Interviewer: What is the starting design, and how does it sit on its target, a ChrR-like cupin domain-containing protein from Alphaproteobacteria?

The target sequence is: MDLLNQDKHTWERYTGTSLGRTVDYSGTILGFHDDAHVDVLYRWAPNAYCHFHRHFAPASSIVLEGEFHVYDYVDGKEVGHRIRQVGDYSHTSGIEDHIEQGGPEGALVIFSLYAPDGVLTQRLDDDGSVMQTVTLDALKTKHTALL

The starting nanobody is: EVQLVESGGGLVQAGGSLRLFCAASGFTIKGHLMAWLRQAPGKRREWVADILTSTYRNYADSVKDRFTISRDNAKNTVSLQMNSLKPEDTAIYFCARGDPDGALPKWRTESDFDYWGQGTQVTVSS

Structure prediction before any mutation:
């Protein structure tokens, strides 16, 4: 599968505002490998963000294009800012609140997610209240409908 | 059909322990918020604890550090370990499932749960 040929993928685009920042990113499901794993390709528009969210599923990720910014939050306060360049590999296994951003040329990032409890992430509003829980089963249902 | 069946209730002396179990059928608990609520005589149901993942659990202040909620996805069960029981813990305990959209209940009220068991009685004698 050619991950860098973005025209070969069907993208779902997400737009809006989160933490006072412009949300503009897109995702495509690459596949499921059992009842607990999913691979997803995400694309950020230049300088734009995803939604503020809580991550539950352990994830491995690789930056494929552009520059990828991760802003970490604890108790509603920004506590860290990481900049990830092309080729950067990362693995996380703890529950984390964060918002991510594409660099000046955007970002393309592959994620391999392990969700043994079926929960991937929760979208948060600006005060940290949960707006939506994203589950592995919901993604499977959406993916099957597109095939 | 979605069903939740509670067990493990009984009579116990103050300071004692009980473990409640909830067997789920008709759906897989994996990915769902699962909860315990309780209803004392003449009172409204109150939220006791919930669990979204094996490591993401929340408790009412009145039971923190005494109760532990757990889940077993392979057995499709939820449990509540209740330690240091007090007479005010006397109630019917209900297992409940959160909204199928996967959102955590913000207010943790009865309206945040779509399926309930019939309950199991816990009586704590002084």
């Amino acid at each position: 599968m050619d991950l860098l040929n973005q025209d070969k993928h069907t993208w779902e685009r997400y737009t809006g505002t989160s933490l006072g920042r412009t949300v503009d990113y897109s995702g495509t499901i690459l596949g499921f490998h059992d009842d607990a794993h999913v691979d997803v390709l995400y694309r950020w528009a230049p300088n734009a963000y995803c939604h503020f969210h809580r991550h539950f599923a352990p994830a491995s990720s690789i930056v494929l294009e552009g520059e990828f910014h991760v802003y970490d939050y604890v108790d509603g306060k920004e506590v860290g800012h990481r900049i990830r360049q092309v080729g950067d590999y990362s693995h996380t296994s703890g529950i984390e609140d964060h918002i991510e951003q594409g660099g000046p040329e955007g970002a393309l990032v592959i994620f391999s997610l392990y969700a043994p409890d079926g929960v991937l992430t929760q979208r948060l509003d600006d005060d940290g209240s949960v707006m939506q829980t994203v589950t592995l089963d919901a993604l499977k249902t959406k993916h099957t409908a597109l095939l | 059909e979605v069903q939740l069946v509670e067990s493990g209730g009984g009579l116990v002396q103050a300071g004692g322990s009980l473990r409640l179990f909830c067997a789920a059928s008709g759906f897989t608990i994996k990915g769902h918020l699962m909860a315990w609520l309780r209803q004392a005589p003449g009172k409204r149901r109150e939220w006791v604890a919930d669990i979204l993942t094996s490591t993401y659990r929340n408790y009412a202040d009145s039971v923190k550090d005494r109760f532990t909620i757990s889940r077993d996805n392979a057995k499709n069960t939820v449990s509540l370990q209740m330690n240091s029981l007090k007479p005010e813990d006397t109630a019917i305990y209900f297992c409940a499932r959160g909204d199928p959209d996967g959102a955590l209940p913000k207010w943790r009220t009865e309206s945040d749960f779509d399926y309930w068991g019939q309950g199991t009685q816990v009586t704590v004698s002084s």

Designer: Structures and binding outcomes alike are a computer model's predictions, not measurements. Numbering runs sequentially along each chain, without an antibody scheme.

The binder's CDR2 covers a largely hydrophobic patch formed by target Phe56, Ile95 and Val119. Beside it, target Asp117 takes hydrogen bonds from binder Gly31, Ser54 and Asn73. CDR3 reaches the target's strands at Gln122, Val130 and Thr133.

Interviewer: In CDR1, Gly31 makes a backbone-to-backbone hydrogen bond with target Asp117. What does Gly31Pro do?

Designer: It comes out about level in the prediction, so the starting design stays. Proline, which has no amide hydrogen, loses that bond and only grazes target Asp117, Gly118, Val119 and Thr135. CDR3 also loses contact with target Thr133 and Gln122, so none of these contacts seems decisive here.

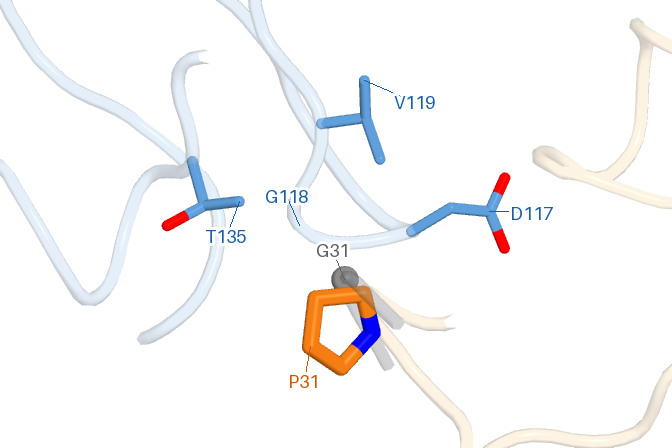
Gly31Pro is shown with the old residue in gray, the new one in orange, and target Asp117, Gly118, Val119 and Thr135 in blue. These views use one predicted model apiece and draw its polar contacts as dashes; some don't hold up in repeat predictions, and the text doesn't count them.

Interviewer: Ser54 in CDR2 bonds to target Asp117 through both backbone and side chain. What about Ser54Ala?

Designer: The prediction is essentially unchanged, and serine stays. Alanine keeps only the backbone bond, and binder Gly102 loses its bond to target Thr133. The serine hydroxyl appears dispensable.

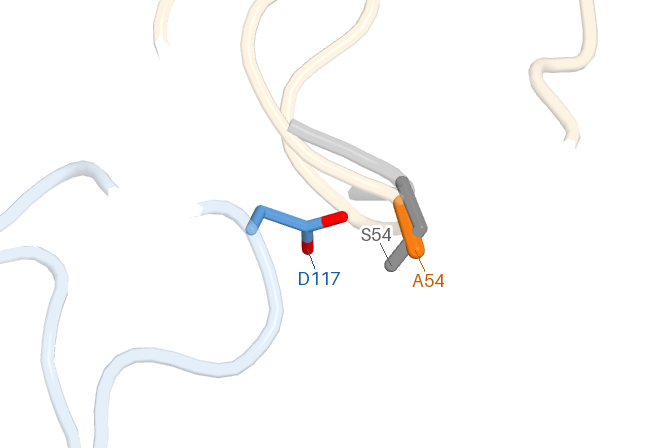
Ser54Ala is shown beside target Asp117.

Interviewer: Leu52, also in CDR2, rests against target Phe56 and Val119. How does Leu52Ile fare?

Designer: It comes out behind in the prediction and is dropped. The mutant has no reliable placement, so there are no contacts to explain why. Possibly a side chain that branches nearer the backbone fits this patch less well.

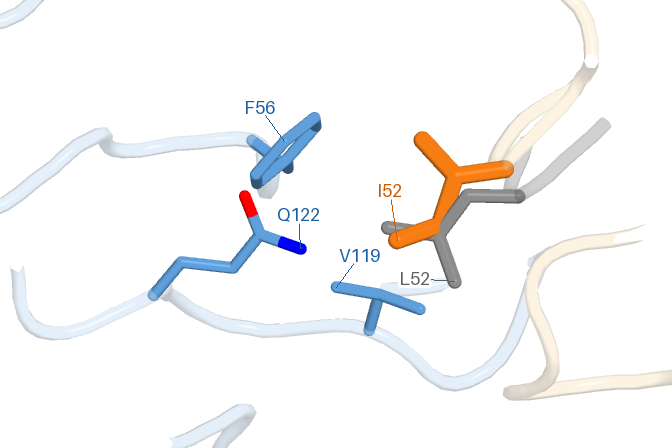
Leu52Ile is shown with target Phe56, Val119 and Gln122.

Interviewer: Binder Lys30 bonds to the backbone of target Asp35 and touches Asp117 and Gly118. Binder Tyr56 bonds to target Arg54 and lies against it, Phe56 and Ile95. What happens with Lys30Met/Tyr56Gln?

Designer: The pair falls behind the starting design and is not kept. Its predicted pose is uncertain. Losing the aromatic ring could be costly, but the two mutations cannot be separated.

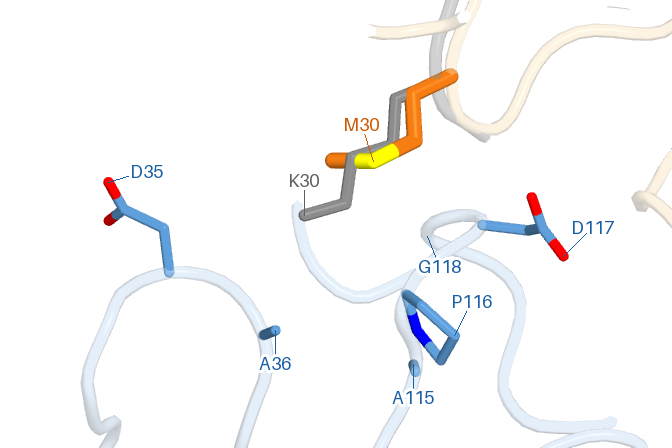
Lys30Met is shown among target residues including Asp35, Asp117 and Gly118.

Interviewer: Trp107 in CDR3 has no consistent contact with the target. What comes of Trp107Lys?

Designer: This mutant comes out ahead in the prediction and becomes the best design so far. Lysine makes no steady contact either, but the loop's footprint shifts. Binder Pro100 now meets target Thr133, and binder Asp101 meets target Val130 and Gln132, while binder Gly102 and Leu104 give up their original contacts. The effect is probably indirect, through the loop's shape.

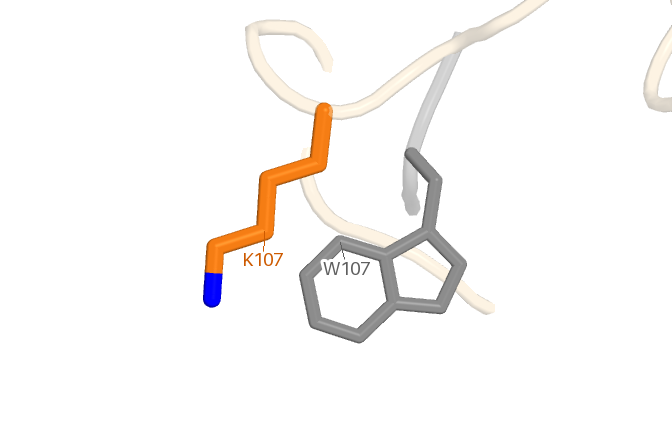
Trp107Lys is shown with the old binder laid onto the new pose and no target residue near enough to draw.

Interviewer: Binder Asp101 now lies along target Val130, Met131 and Gln132 and bonds to Thr133. Binder Ala103 has no steady contact, and Leu104 skims target Gly128 and Ser129. What about Asp101Glu/Ala103Pro/Leu104Val?

Designer: The prediction puts it ahead, and all three are carried forward. Glu101 bonds to target Gln132, Pro103 brushes target Val130 and Met131, and Val104 sits against target Val130, pairing backbones with it in place of binder Gly102. Binder Pro100 trades its packing against target Thr133 for a backbone bond and reaches Thr135, while binder Leu52 gains target Gln122. CDR3 seems better aligned with the strand, though no single mutation can take the credit.

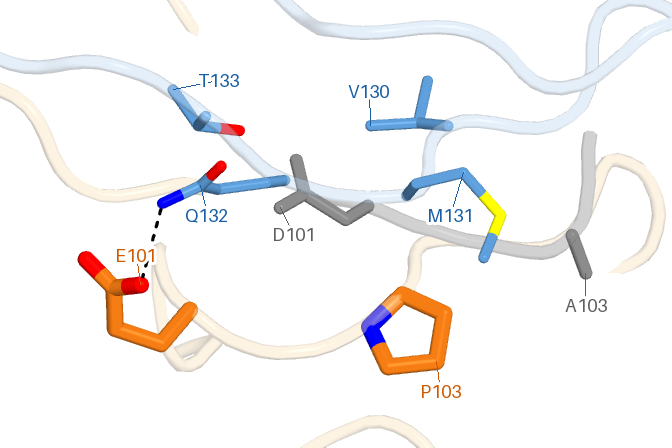
Asp101Glu and Ala103Pro are shown along target Val130 to Thr133, with the old binder laid onto the new pose.

Interviewer: Binder Tyr56 still covers target Arg54, Phe56 and Ile95. Lys106 in CDR3 bonds to the backbone of target Asp127 and touches Gly128. How does Tyr56Val/Lys106Thr compare?

Designer: It lands far behind the best design so far and is discarded. No dependable pose is predicted. Both replacements are shorter and may fail to reach their partners, but their shares of the loss are unknown.

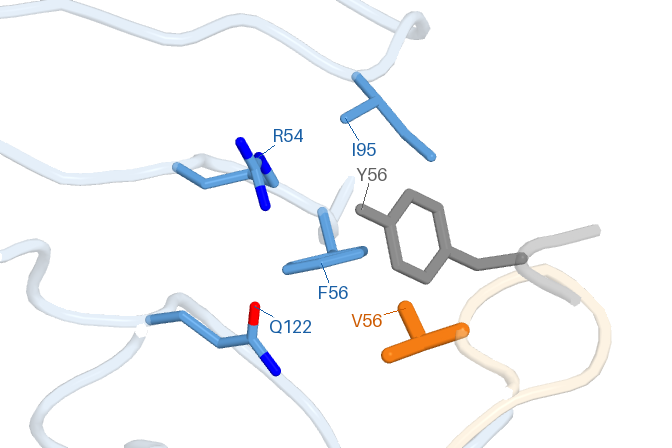
Tyr56Val is shown with target Arg54, Phe56, Ile95 and Gln122.

Interviewer: Binder Ser54 bonds to target Asp117, and binder Glu101 to target Gln132. What does Ser54Asp/Glu101Asn give?

Designer: It comes out far behind in the prediction, so neither stays. Asp54 keeps the backbone bond but puts a negative charge beside target Asp117, and Asn101 only grazes the strand. Binder Arg71 gains a salt bridge to target Asp117, but binder Asn73 loses its bond there, and binder Pro100 loses its hold on target Thr133 and Thr135. Charge repulsion and a loosened CDR3 could both contribute.

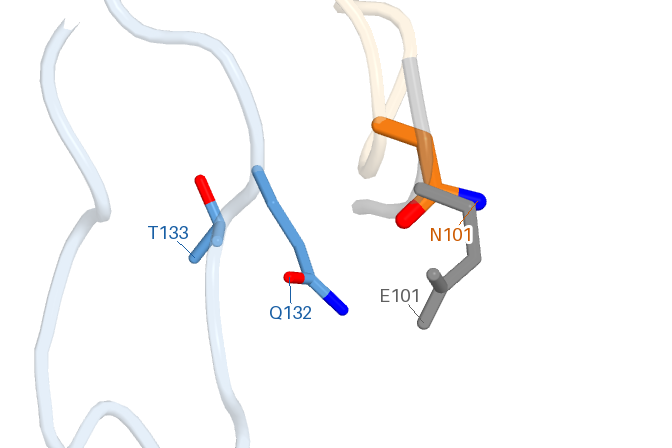
Glu101Asn is shown beside target Gln132 and Thr133.

Interviewer: With binder Ser54 making its two bonds to target Asp117, what does Ser54Pro do?

Designer: Proline comes out ahead in the prediction and joins the best design so far. It packs against target Asp117 without either bond. The bonds from binder Asn73 to target Asp117 and binder Lys30 to target Asp35 also disappear. A compact ring that stiffens the CDR2 turn may be worth more than those polar contacts, which fits alanine showing little need for the hydroxyl.

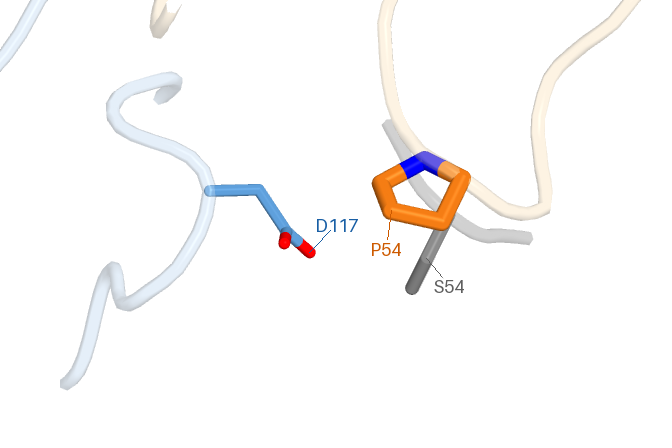
Ser54Pro is shown next to target Asp117.

Interviewer: Gly102 in CDR3 lightly touches target Met131 and Gln132. And Gly102Lys?

Designer: That moves ahead in the prediction and is kept. Lysine itself only brushes target Met131, but binder Pro100 now packs against target Thr133, and binder Pro103 against target Met131. Replacing a flexible glycine may settle its neighbors onto the strand.

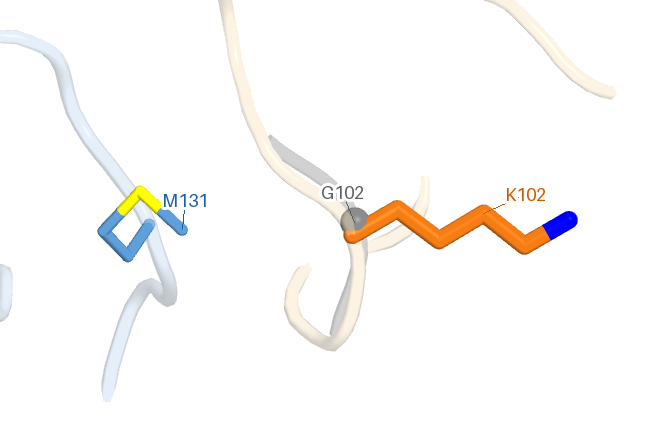
Gly102Lys is shown near target Met131.

Interviewer: What about Tyr56Glu, where the binder's tyrosine bonds to target Arg54 and packs against it, Phe56 and Ile95?

Designer: The mutant comes out behind in the prediction, so tyrosine stays. Glutamate touches only target Phe56 and forms no salt bridge with Arg54. Binder Leu52 loses target Gln122, though binder Lys30 regains its bond to target Asp35. The ring's broad surface seems to matter more than a complementary charge.

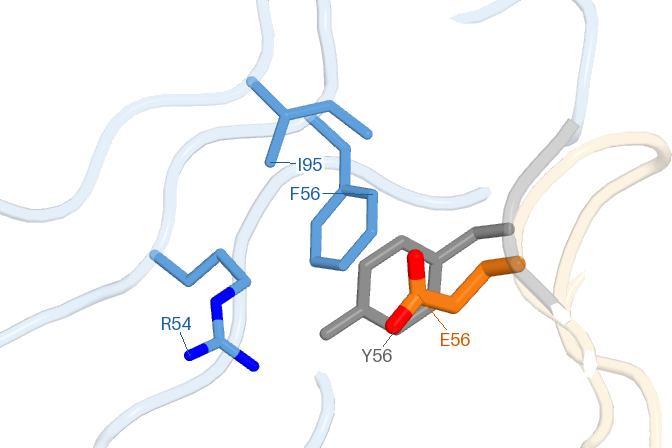
Tyr56Glu is shown with target Arg54, Phe56 and Ile95.

Interviewer: Thr53 in CDR2 touches target Asp117 and Val119, while binder Val104 packs and pairs backbones with target Val130. How does Thr53Ile/Val104Tyr do?

Designer: Together they come out ahead in the prediction, and both are carried forward. Ile53 keeps threonine's contacts and adds target Phe56. Tyr104 keeps valine's and adds a hydrogen bond to target Gln122. Binder Gly31 loses its bond to target Asp117. The extra hydrophobic packing and the new bond could each help.

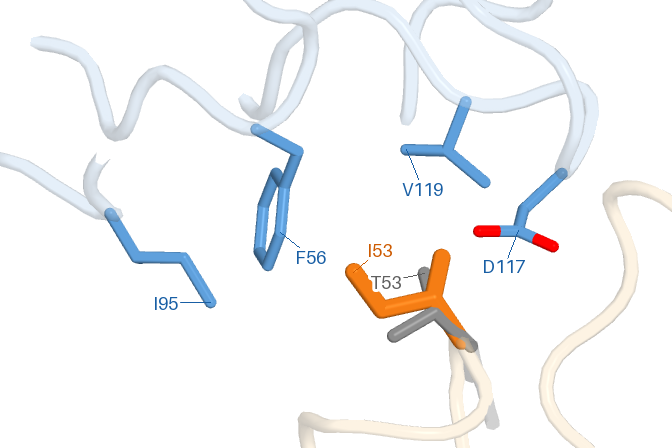
Thr53Ile is shown with target Phe56, Ile95, Asp117 and Val119.

Interviewer: Binder Ile53 now sits against target Phe56, Asp117 and Val119. What happens with Ile53Asp?

Designer: It drops far behind in the prediction, and isoleucine is retained. The mutant cannot be placed with confidence. A carboxylate is probably costly to bury against hydrophobic residues, especially next to the target's own aspartate.

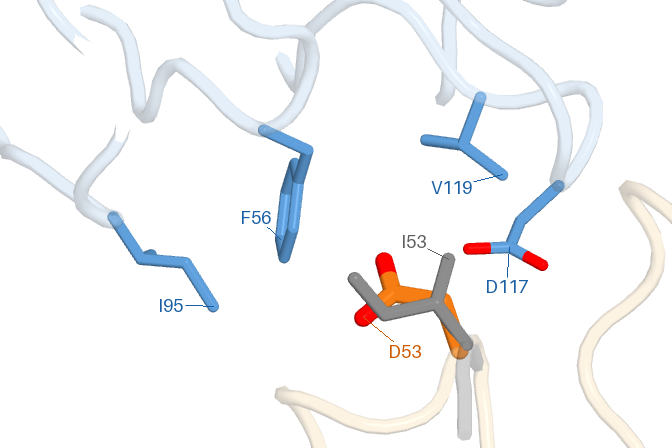
Ile53Asp is shown with target Phe56, Ile95, Asp117 and Val119, the mutant laid onto the earlier design's pose.

Interviewer: Binder Tyr104 holds target Val130 and bonds to Gln122. What does Tyr104Ala do?

Designer: The prediction places it behind, so tyrosine remains. Alanine keeps the packing and backbone bond with target Val130 but loses the Gln122 bond. Binder Lys106 slips off target Gly128, while binder Gly31 recovers its bond to target Asp117. This suggests tyrosine's reach adds something beyond backbone pairing.

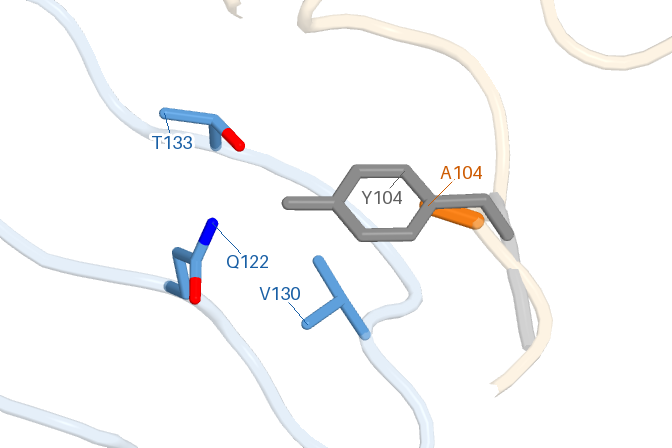
Tyr104Ala is shown with target Gln122, Val130 and Thr133.

Interviewer: Binder Pro54 rests on target Asp117. How about Pro54Tyr?

Designer: It comes out far behind in the prediction and is set aside. Tyrosine scarcely touches target Asp117, although binder Lys30 and Gly31 gain bonds to the backbone of target Pro116 and Asp117, respectively. The turn seems to suit a compact residue, proline most of all among those tried.

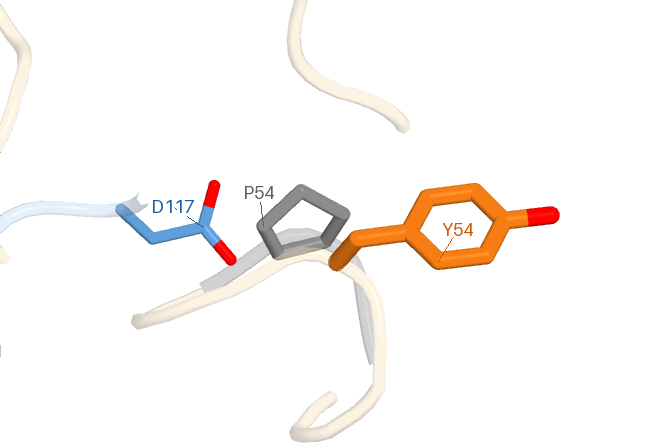
Pro54Tyr is shown beside target Asp117.

Interviewer: Pro105 in CDR3 just grazes target Ser129. What comes of Pro105Val?

Designer: Valine trails in the prediction and is not adopted. It grazes the same residue, so the contacts do not explain the result. Proline may help hold the loop's shape.

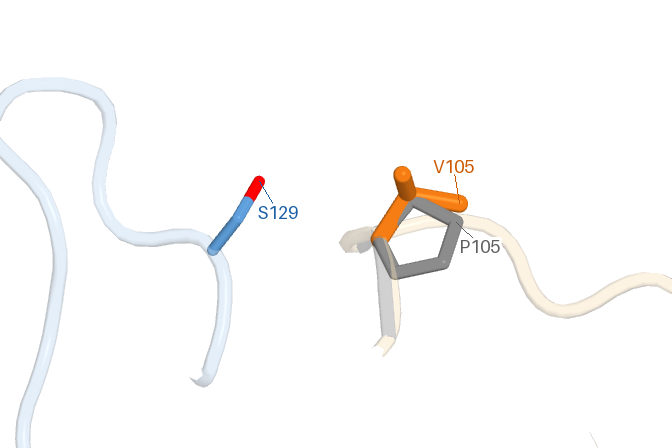
Pro105Val is shown near target Ser129.

Interviewer: Binder Lys30 touches target Asp117 and Gly118, binder Ile53 meets target Phe56, Asp117 and Val119, and binder Lys106 holds target Asp127 and Gly128. What about Lys30Arg/Ile53Arg/Lys106Leu?

Designer: That mutant comes out far behind in the prediction, and none of it is kept. No trustworthy pose emerges. Arg53 would bring charge to a hydrophobic patch, and Leu106 cannot make a side-chain hydrogen bond, but the cause is not isolated.

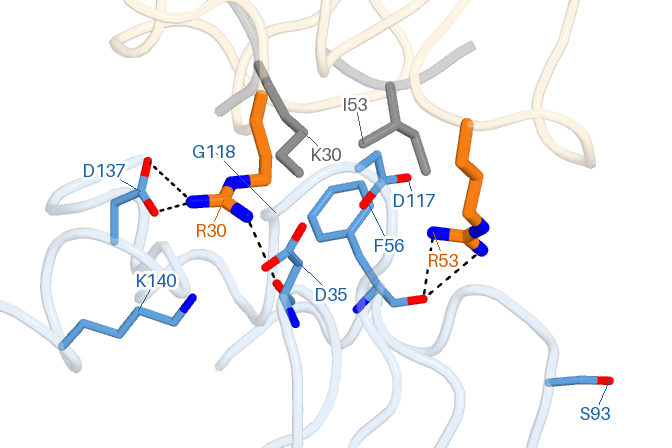
Lys30Arg and Ile53Arg are shown among target residues including Asp35, Phe56, Asp117 and Gly118.

Interviewer: Which design is best overall?

Designer: The one carrying Thr53Ile/Ser54Pro/Asp101Glu/Gly102Lys/Ala103Pro/Leu104Tyr/Trp107Lys. It comes out far ahead of the start in the prediction, with a confidently modelled interface.

Its sequence is: EVQLVESGGGLVQAGGSLRLFCAASGFTIKGHLMAWLRQAPGKRREWVADILIPTYRNYADSVKDRFTISRDNAKNTVSLQMNSLKPEDTAIYFCARGDPEKPYPKKRTESDFDYWGQGTQVTVSS

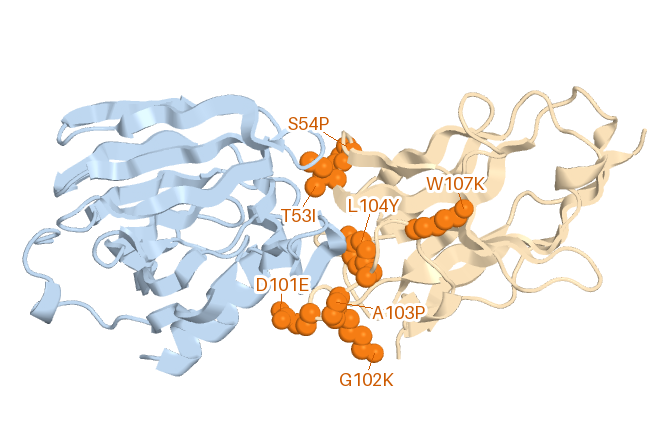
The whole final complex is shown with the target in pale blue, the binder in pale orange, and side chains that differ from the start as orange spheres.

Interviewer: So what does this target want from a binder?

Designer: The predictions favor two gripping regions. In CDR2, they favor leucine at 52, hydrophobic isoleucine at 53 and aromatic tyrosine at 56 over target Phe56, Ile95 and Val119, with the tyrosine also bonding to target Arg54. A compact proline at binder position 54 rests on target Asp117, as does binder Lys30.

In CDR3, they favor a loop lying along the target's strand, with binder Pro100 and Tyr104 pairing backbones with target Thr133 and Val130. Long polar side chains on binder Glu101, Tyr104 and Lys106 bond to target Gln132, Gln122 and the Asp127 backbone, respectively, while binder Pro103 covers target Met131. Binder Lys102, Pro105 and Lys107 are favored despite little or no contact, probably for loop shape.

They disfavor aspartate at binder position 53, bulky tyrosine at 54, isoleucine at 52, and giving up the tyrosines at 56 and 104. Arginine at 53, aspartate at 54 and replacements for Lys106 also look risky, though that evidence comes only from combined mutations.